The binder covers a patch of bacterial 3-dehydroquinate dehydratase made up of an exposed β-strand, the loop that follows it and a neighbouring helix. The strand offers backbone groups for hydrogen bonding, while the loop and helix present nonpolar side chains interspersed with glycines and a few polar residues.

Target sequence: MSKVHLNPKIQVIHGPNLNLLGTRDPSVYGTMTLNGINERLVVLAKENRAELRAFQSNVEGEIINAIHAATGWADGIIINPGAFGVYAYAIADALAGTGLPAIEVQISNVQAREEWRSRSVLSPVIVGYIGGLGWHGYILAVQGLLAVIEQRIGSALIA

Starting minibinder, 63 residues long: RRRRRRRDYELIVIFDIGGRRYIYEREFDDDDDDDDDDDYRKKVLKAIEEVFEFFRRVLREAR

The two are predicted to dock like this:
């Protein structure tokens, strides 16, 4: 029915050091690797008639370029900025310039409540934030982003 | 007694939609780990389900 735009397209962007997931301190970060996460997300997207691409970089400029490239393909962005979420205002500017809905994910297993409210420089330009559920935060982000994309398509059809 | 009883994990979900901010928060207490790994998994799955219901509520209210 609402499948006229049949294949929502999601760009996942993983920031610095996320390539090390599953290989460092598994008692703290778990055993799930970034490749494992990406594979699970591709399957989840396919189950929801969506396409998903994932990109990881430790280089801020490469992340910015990936955000720019997403405007030619994606209907939404999921980003875990890693440490860049603390200071990389250029990433925030890039996200704002896309006009795409973006959801931020943080993997942290331990986080003080007050810190999340003020920490991310991305907060003014994202539609959603998920922190503290480890890699399952990506599952939530895919589902949340798909719902946001569907709502925007539905609003455009009704208007 | 336990050196980590205070707070081990915190899930925070924030959505900014329709000019409003919606927040879901949940703390996990991992100091009762006489429960096996299966109990932790159930807590995670329950949290996921609660967040899905939160998504549905947010999108419904933002209309």
């Amino acid at each position: 029915m609402s499948k006229v735009h049949l294949n929502p397209k999601i760009q996942v962007i993983h920031g610095p050091n996320l390539n090390l997931l599953g290989t460092r301190d598994p008692s703290v970060y778990g055993t799930m690797t970034l490749n494992g996460i990406n594979e699970r997300l591709v399957v989840l997207a396919k189950e929801n008639r969506a396409e998903l691409r994932a990109f990881q970089s430790n280089v801020e400029g490469e992340i910015i370029n990936a955000i720019h490239a997403a405007t030619g393909w994606a209907d939404g962005i999921i980003i875990n900025p890693g440490a860049f979420g603390v200071y990389a205002y250029a990433i925030a500017d890039a996200l704002a310039g896309t006009g795409l809905p973006a959801i931020e994910v943080q993997i942290s297993n331990v986080q003080a409540r007050e810190e999340w409210r003020s920490r991310s420089v991305l907060s003014p330009v994202i539609v959603g934030y998920i922190g503290g559920l480890g890699w399952h935060g990506y599952i939530l982000a895919v589902q949340g982003l798909l719902a946001v994309i569907e709502q925007r398509i539905g609003s455009a059809l009704i208007a | 007694r336990r050196r980590r009883r205070r707070r081990d994990y915190e899930l925070i979900v924030i959505f900014d939609i329709g000019g409003r901010r919606y927040i879901y928060e949940r703390e996990f207490d991992d100091d009762d780990d006489d429960d096996d790994d299966d109990d932790y998994r159930k807590k995670v799955l329950k949290a996921i389900e609660e967040v899905f219901e939160f998504f549905r509520r947010v999108l419904r209210e933002a209309r």

At the outset, the binder's first strand pairs with target Val127, Tyr129 and Gly131, and its helix lies along the target helix from His136 to Gln151. Every target residue mentioned here is numbered above 100, and lower numbers belong to the binder. All structures, and every gain, loss or lack of change, are estimated by computation rather than measured.

## Candidate 1

Two swaps are made together: valine 13 to glutamate and phenylalanine 28 to tyrosine. Val13, on the first strand, rests against target Ile130, and Phe28 reaches Leu133 from a loop.

The pair is predicted to diminish binding sharply, and no reliable complex emerges. Burying a carboxylate against an isoleucine is a likely cause, although the tyrosine may contribute.

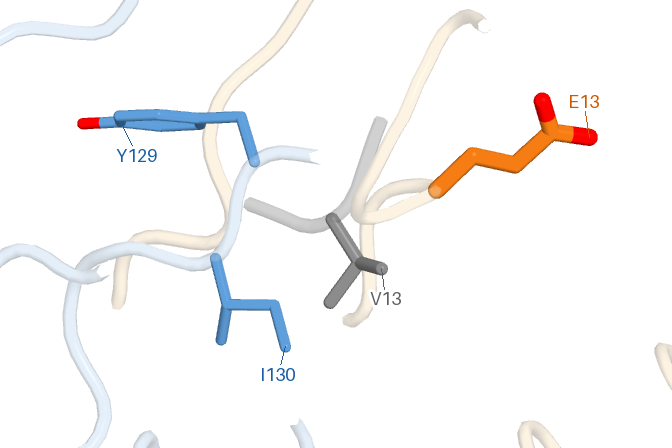
Valine 13 to glutamate, overlaid on the earlier pose, with the old side chain in gray, the new one in orange, and target Tyr129 and Ile130 in blue. In every panel, a dashed line is a polar contact in that particular model; the discussion ignores those that don't recur across predictions.

## Candidate 2

On the second strand, the swaps are isoleucine 23 to valine and glutamate 25 to histidine. Ile23 has no consistent partner on the target, whereas Glu25 forms a salt bridge with Arg113.

Predicted affinity is essentially unchanged, and the starting design remains the running best. Neither new residue keeps hold of the target, which suggests that the salt bridge is dispensable.

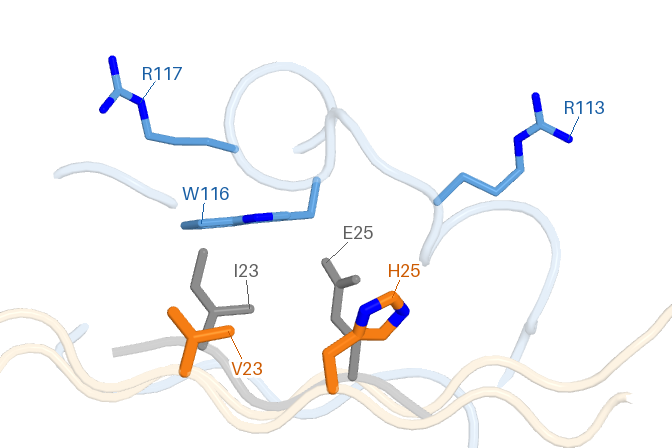
Isoleucine 23 to valine and glutamate 25 to histidine, with target Arg113, Trp116 and Arg117.

## Candidate 3

Glutamate 27 to arginine reverses the charge of a loop residue that makes no lasting contact with the target.

This candidate scores about level with the running best and is not retained. Arg27 also stays unengaged, so the charge here probably matters little.

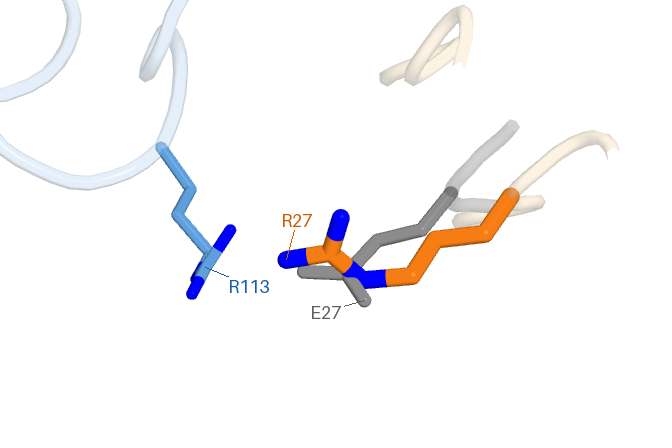
Glutamate 27 to arginine, shown with target Arg113.

## Candidate 4

Glutamate 25 to isoleucine is combined with phenylalanine 55 to histidine. Glu25 pairs with target Arg113, and Phe55, on the binder's helix, lies against Leu140, Gln143 and Gly144.

Predicted affinity is far lower, and the binder cannot be placed with confidence. Glycine leaves a hollow on a helix surface that a phenyl ring can cover, and the smaller, more polar histidine may do this poorly. Since candidate 2 tolerates losing the salt bridge, position 55 is the likelier cause, though it is not isolated.

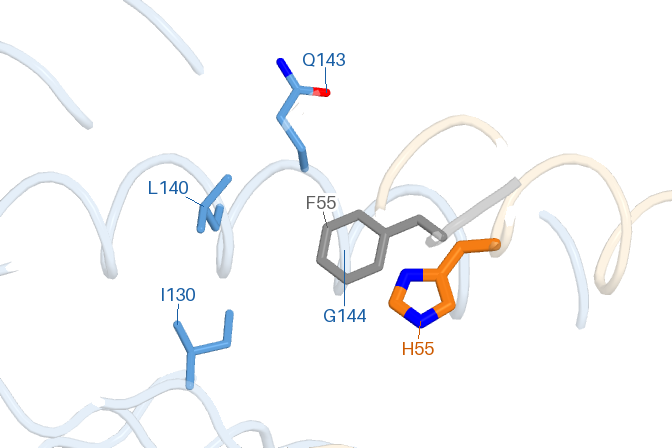
Phenylalanine 55 to histidine, overlaid on the earlier pose, with target Ile130, Leu140, Gln143 and Gly144.

## Candidate 5

The single swap valine 13 to tryptophan revisits the contact with target Ile130.

The design scores far below the running best and has no well-defined binding mode. Valine is compact and favors strands, whereas an indole probably cannot fit without prying the paired strands apart.

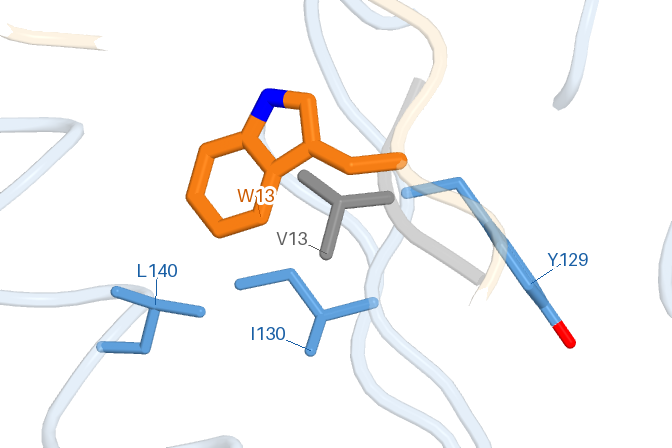
Valine 13 to tryptophan, with target Tyr129, Ile130 and Leu140.

## Candidate 6

Tyrosine 9 to threonine accompanies phenylalanine 55 to histidine. Tyr9 touches target Asn109 from a loop, while Phe55 covers Leu140, Gln143 and Gly144.

Together they are predicted to impair binding severely, leaving the binder's position uncertain. Both designs carrying His55 fare badly, which strengthens the case for phenylalanine without excluding a cost from Thr9.

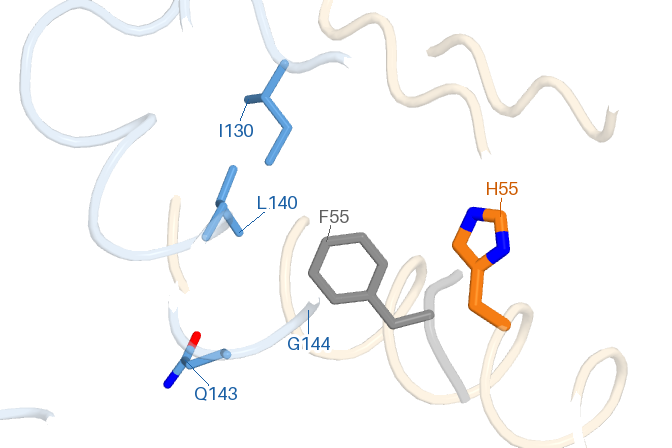
Phenylalanine 55 to histidine, beside target Ile130, Leu140, Gln143 and Gly144.

## Candidate 7

Here the swaps are phenylalanine 28 to valine and valine 51 to leucine. The loop residue Phe28 meets target Leu133, and the helix residue Val51 meets Leu140.

Predicted affinity is much lower, with no dependable model of the complex. Both sites remain hydrophobic, so shape is the likely problem: Val28 may fall short of its partner, Leu51 may crowd the helices, or both.

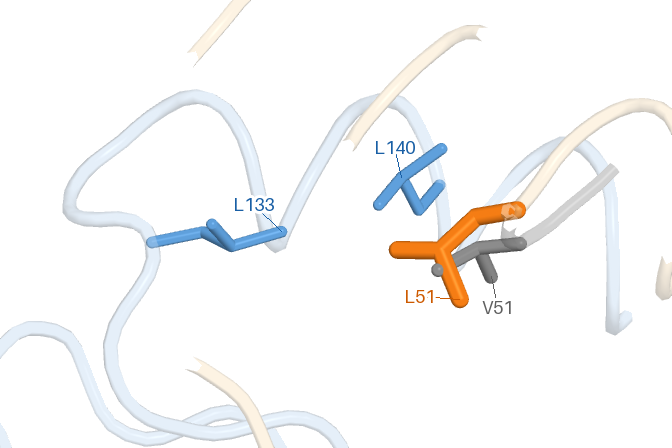
Valine 51 to leucine, with target Leu133 and Leu140.

## Candidate 8

Isoleucine 14 to valine shortens a first-strand side chain that leans on target Trp116 and Tyr129. The backbone of Ile14 also hydrogen bonds to that of Tyr129.

The predicted effect is neutral, so Ile14 stays. Val14 gives up the side-chain contacts but preserves the hydrogen bond, suggesting that strand pairing is this position's main contribution.

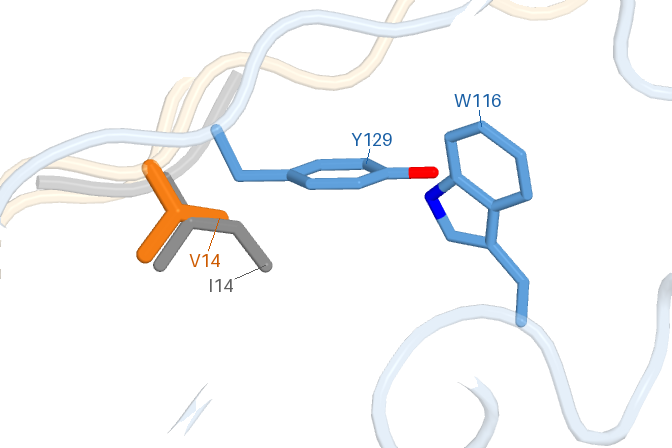
Isoleucine 14 to valine, with target Trp116 and Tyr129.

## Candidate 9

On the same face of the strand, the swap is isoleucine 12 to tryptophan. Ile12 touches target Trp116 and shares a backbone hydrogen bond with Gly131.

The swap is predicted to diminish binding. Without a trustworthy complex, the contacts cannot explain why, though the bulky ring may disturb strand pairing.

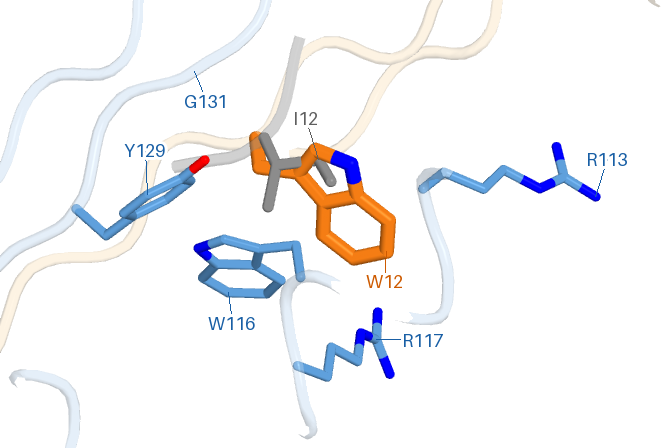
Isoleucine 12 to tryptophan, with target Arg113, Trp116, Arg117, Tyr129 and Gly131.

## Candidate 10

Isoleucine 48 to valine removes one carbon from a helix residue that sits against target Leu140.

This candidate scores below the running best, and its docking is uncertain. Valine has less reach and a lower helix propensity, either of which could explain why a swap tolerated at position 14 is costly here.

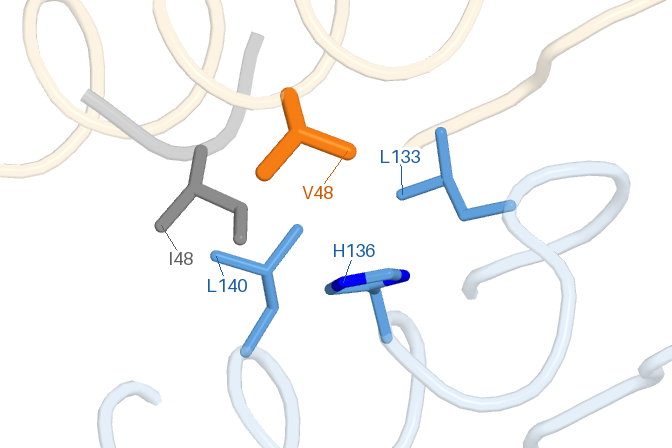
Isoleucine 48 to valine, with target Leu133, His136 and Leu140.

## Candidate 11

Phenylalanine 15 to leucine alters a first-strand residue in contact with target Ile103, Gly128 and Gly144.

The swap is predicted to boost binding, and this design becomes the running best. Leu15 touches Gly144 and Val148, while binder Asp16 now rests on Val127 and Ile17 reaches Val148 and Gln151. The smaller side chain seems to let this end of the strand settle closer to the target.

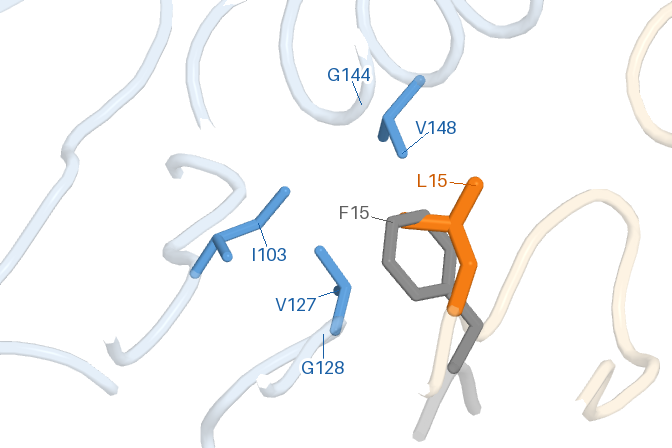
Phenylalanine 15 to leucine, with target Ile103, Val127, Gly128, Gly144 and Val148.

## Candidate 12

With Leu15 in place, the first strand receives leucine 11 to phenylalanine and aspartate 16 to tyrosine. Leu11 contacts target Leu133, and Asp16 both touches Val127 and pairs with its backbone.

Predicted affinity is far lower. Phe11 meets Gly132 and Leu133, and Tyr16 spreads over Ser123, Ile126 and Val127 while keeping the hydrogen bond. However, the binder shifts: Leu59 gains contacts, but Leu15 leaves Gly144 and Val148, and Ile17 leaves Val148. One or both rings may be gaining contact at the expense of the overall fit.

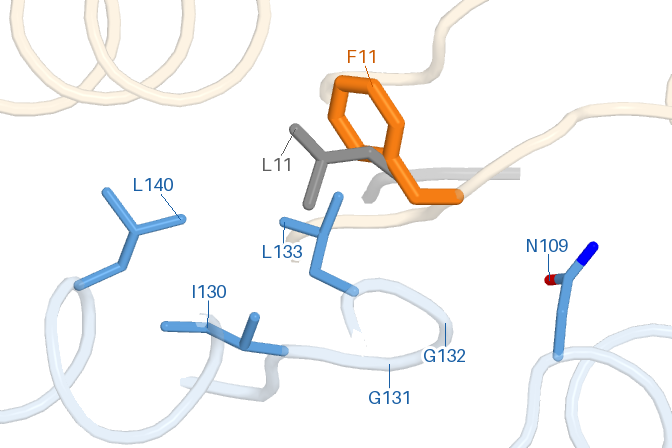
Leucine 11 to phenylalanine, with target residues including Gly132 and Leu133.

## Candidate 13

Leucine 15 to glutamate changes the strand residue that faces target Gly144 and Val148.

The result scores far below the running best, with no convincing bound arrangement. Glutamate is close to leucine in size, so the likely penalty is stripping water from a charge in nonpolar surroundings.

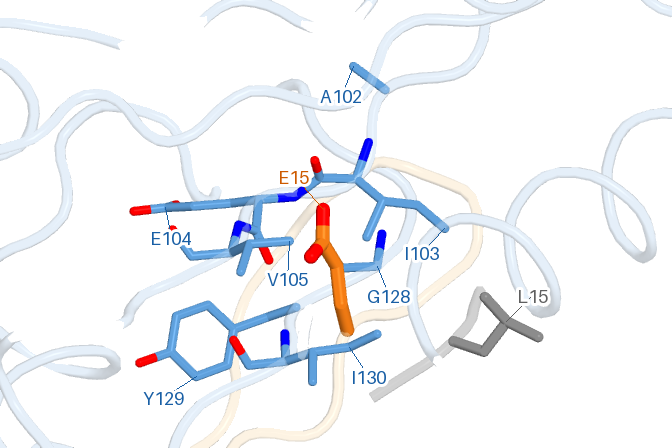
Leucine 15 to glutamate, overlaid on the earlier pose, with target residues including Ile103, Val105, Gly128 and Ile130.

## Candidate 14

Arginine 7 to glutamine removes a charge from the N-terminal loop, where Arg7 has no persistent target contact.

Predicted affinity stays about the same, and the swap is not kept. Gln7 likewise finds no partner. Elsewhere, binder Ala47 gains contact with Leu133 and Glu10 loses its salt bridge and packing with Arg113, changes that may be minor or may cancel.

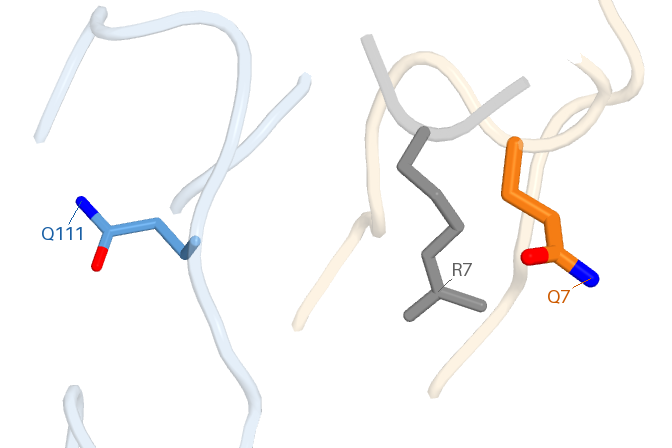
Arginine 7 to glutamine, shown with target Gln111.

## Candidate 15

Aspartate 8 to glutamate is paired with phenylalanine 52 to proline. Asp8 is a loop residue without a regular target partner, and Phe52 lies on the helix against target Ile139, Leu140 and Gln143.

The pair is predicted to improve binding, and both swaps join Leu15 in the running best. Glu8 only grazes Gln111, and Pro52 retains just Leu140. The binder repositions, so that Leu11 meets Gly132 and Tyr40 hydrogen bonds to the Gly132 backbone, while Glu10 parts from Arg113 and Leu15 from Gly144. Proline usually disrupts helices, but the new seating may outweigh that cost. Neither swap can be credited alone.

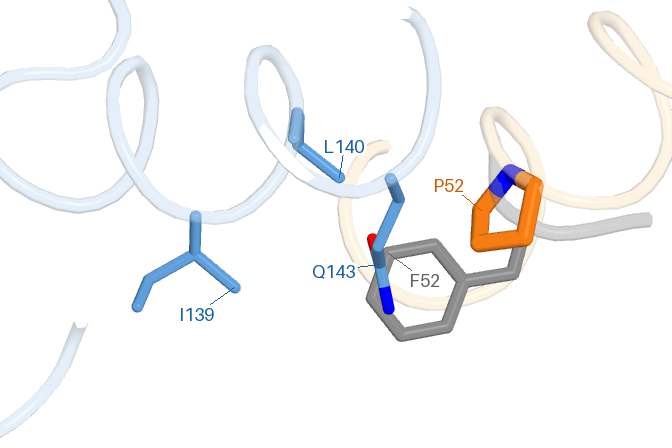
Phenylalanine 52 to proline, with target Ile139, Leu140 and Gln143.

## Candidate 16

Aspartate 16 to asparagine neutralizes the strand residue that rests on target Val127 and bonds to its backbone.

This swap is predicted to impair binding. Asn16 keeps the hydrogen bond but loses the packing, binder Leu11 slips off Gly132, and Val44 picks up His136. The lost packing may matter, but these contacts do not reveal why the charge is favored.

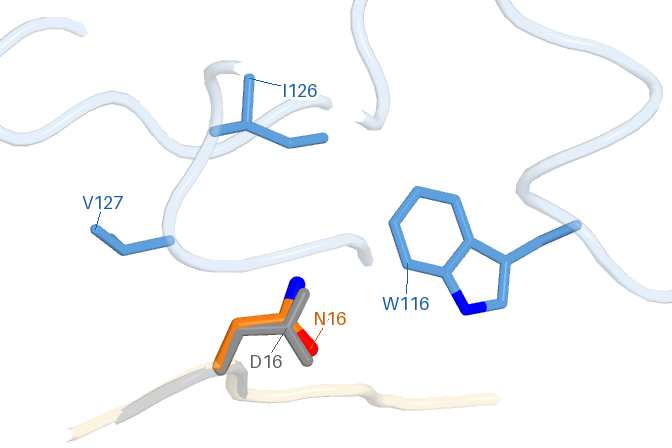
Aspartate 16 to asparagine, with target Trp116, Ile126 and Val127.

## Candidate 17

Near the end of the binder's helix, the swap is leucine 59 to methionine. Leu59 contacts target Ala147 and Gln151.

Predicted affinity is higher, making this the running best. Met59 keeps both partners, adds Val148 and forms a hydrogen bond from its backbone to Gln151, while Glu8 now lies against Arg113. The longer, flexible side chain probably follows the target helix more closely.

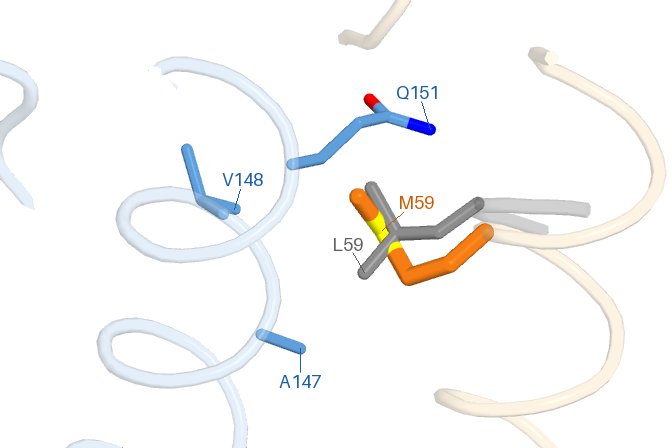
Leucine 59 to methionine, with target Ala147, Val148 and Gln151.

## Candidate 18

Adjacent strand residues change together: leucine 11 to alanine and isoleucine 12 to leucine. Leu11 covers target Gly132 and Leu133, and Ile12 now touches Tyr129 while pairing with the Gly131 backbone.

The candidate scores far below the running best. Leu12 preserves both interactions, but Ala11 reaches only Leu133. The binder moves, bringing Leu15 to Val148 and Ile17 to Gln151, but breaking the Tyr40 hydrogen bond and separating Glu8 from Arg113 and Met59 from Val148. Lost bulk at position 11, lost β-branching at 12, or both may be responsible.

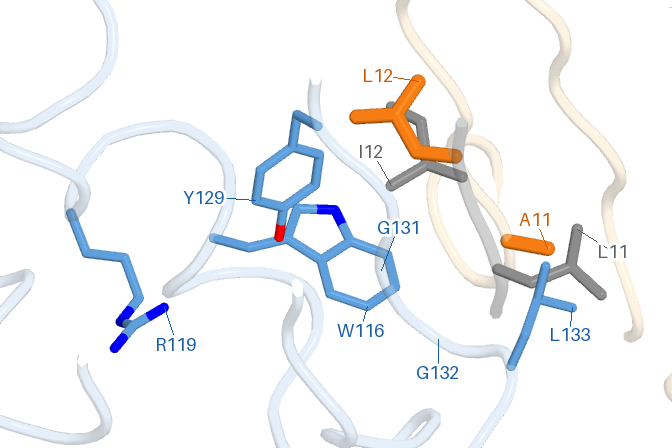
Leucine 11 to alanine and isoleucine 12 to leucine, with target residues including Tyr129, Gly131, Gly132 and Leu133.

## What the predictions favor

The best design is candidate 17, which scores far above the start. It carries aspartate 8 to glutamate, phenylalanine 15 to leucine, phenylalanine 52 to proline and leucine 59 to methionine.

Final sequence: RRRRRRREYELIVILDIGGRRYIYEREFDDDDDDDDDDDYRKKVLKAIEEVPEFFRRVMREAR

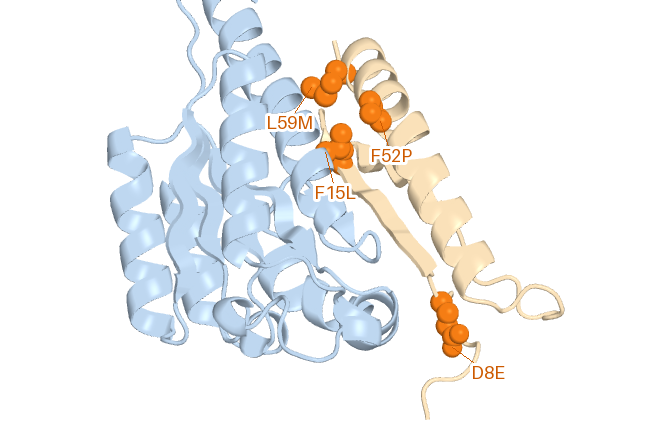
The final complex, with the target in pale blue, the binder in pale orange and the side chains that differ from the start as orange spheres.

The predictions favor a binder that extends the target's sheet, with backbone hydrogen bonds from positions 12, 14 and 16 to target Gly131, Tyr129 and Val127. Moderately sized aliphatic side chains suit this strand: leucine at 11, isoleucine at 12, valine at 13, and isoleucine or valine at 14. Leucine is preferred at 15, although it has no steady target contact in the final model, and aspartate is preferred to asparagine at 16.

The binder's helix supplies the rest of the main interface through largely nonpolar side chains. Tyr40 hydrogen bonds to target Gly132, Val44 meets Leu133, Ile48 meets His136 and Val51 meets Leu140. Phe55 covers Gly144 and its neighbours, and the flexible Met59 spans Ala147, Val148 and Gln151. Proline at 52 is supported only in company with glutamate at 8.

The predictions argue against tryptophan at 12 or 13, glutamate at 15 and shortening Ile48. Paired swaps also cast doubt on glutamate at 13, histidine at 55 and aromatic rings at 11 and 16. Positions 7, 23, 25 and 27 tolerate the swaps tried, so predicted binding appears to depend less on peripheral charges than on strand pairing and closely fitted nonpolar side chains.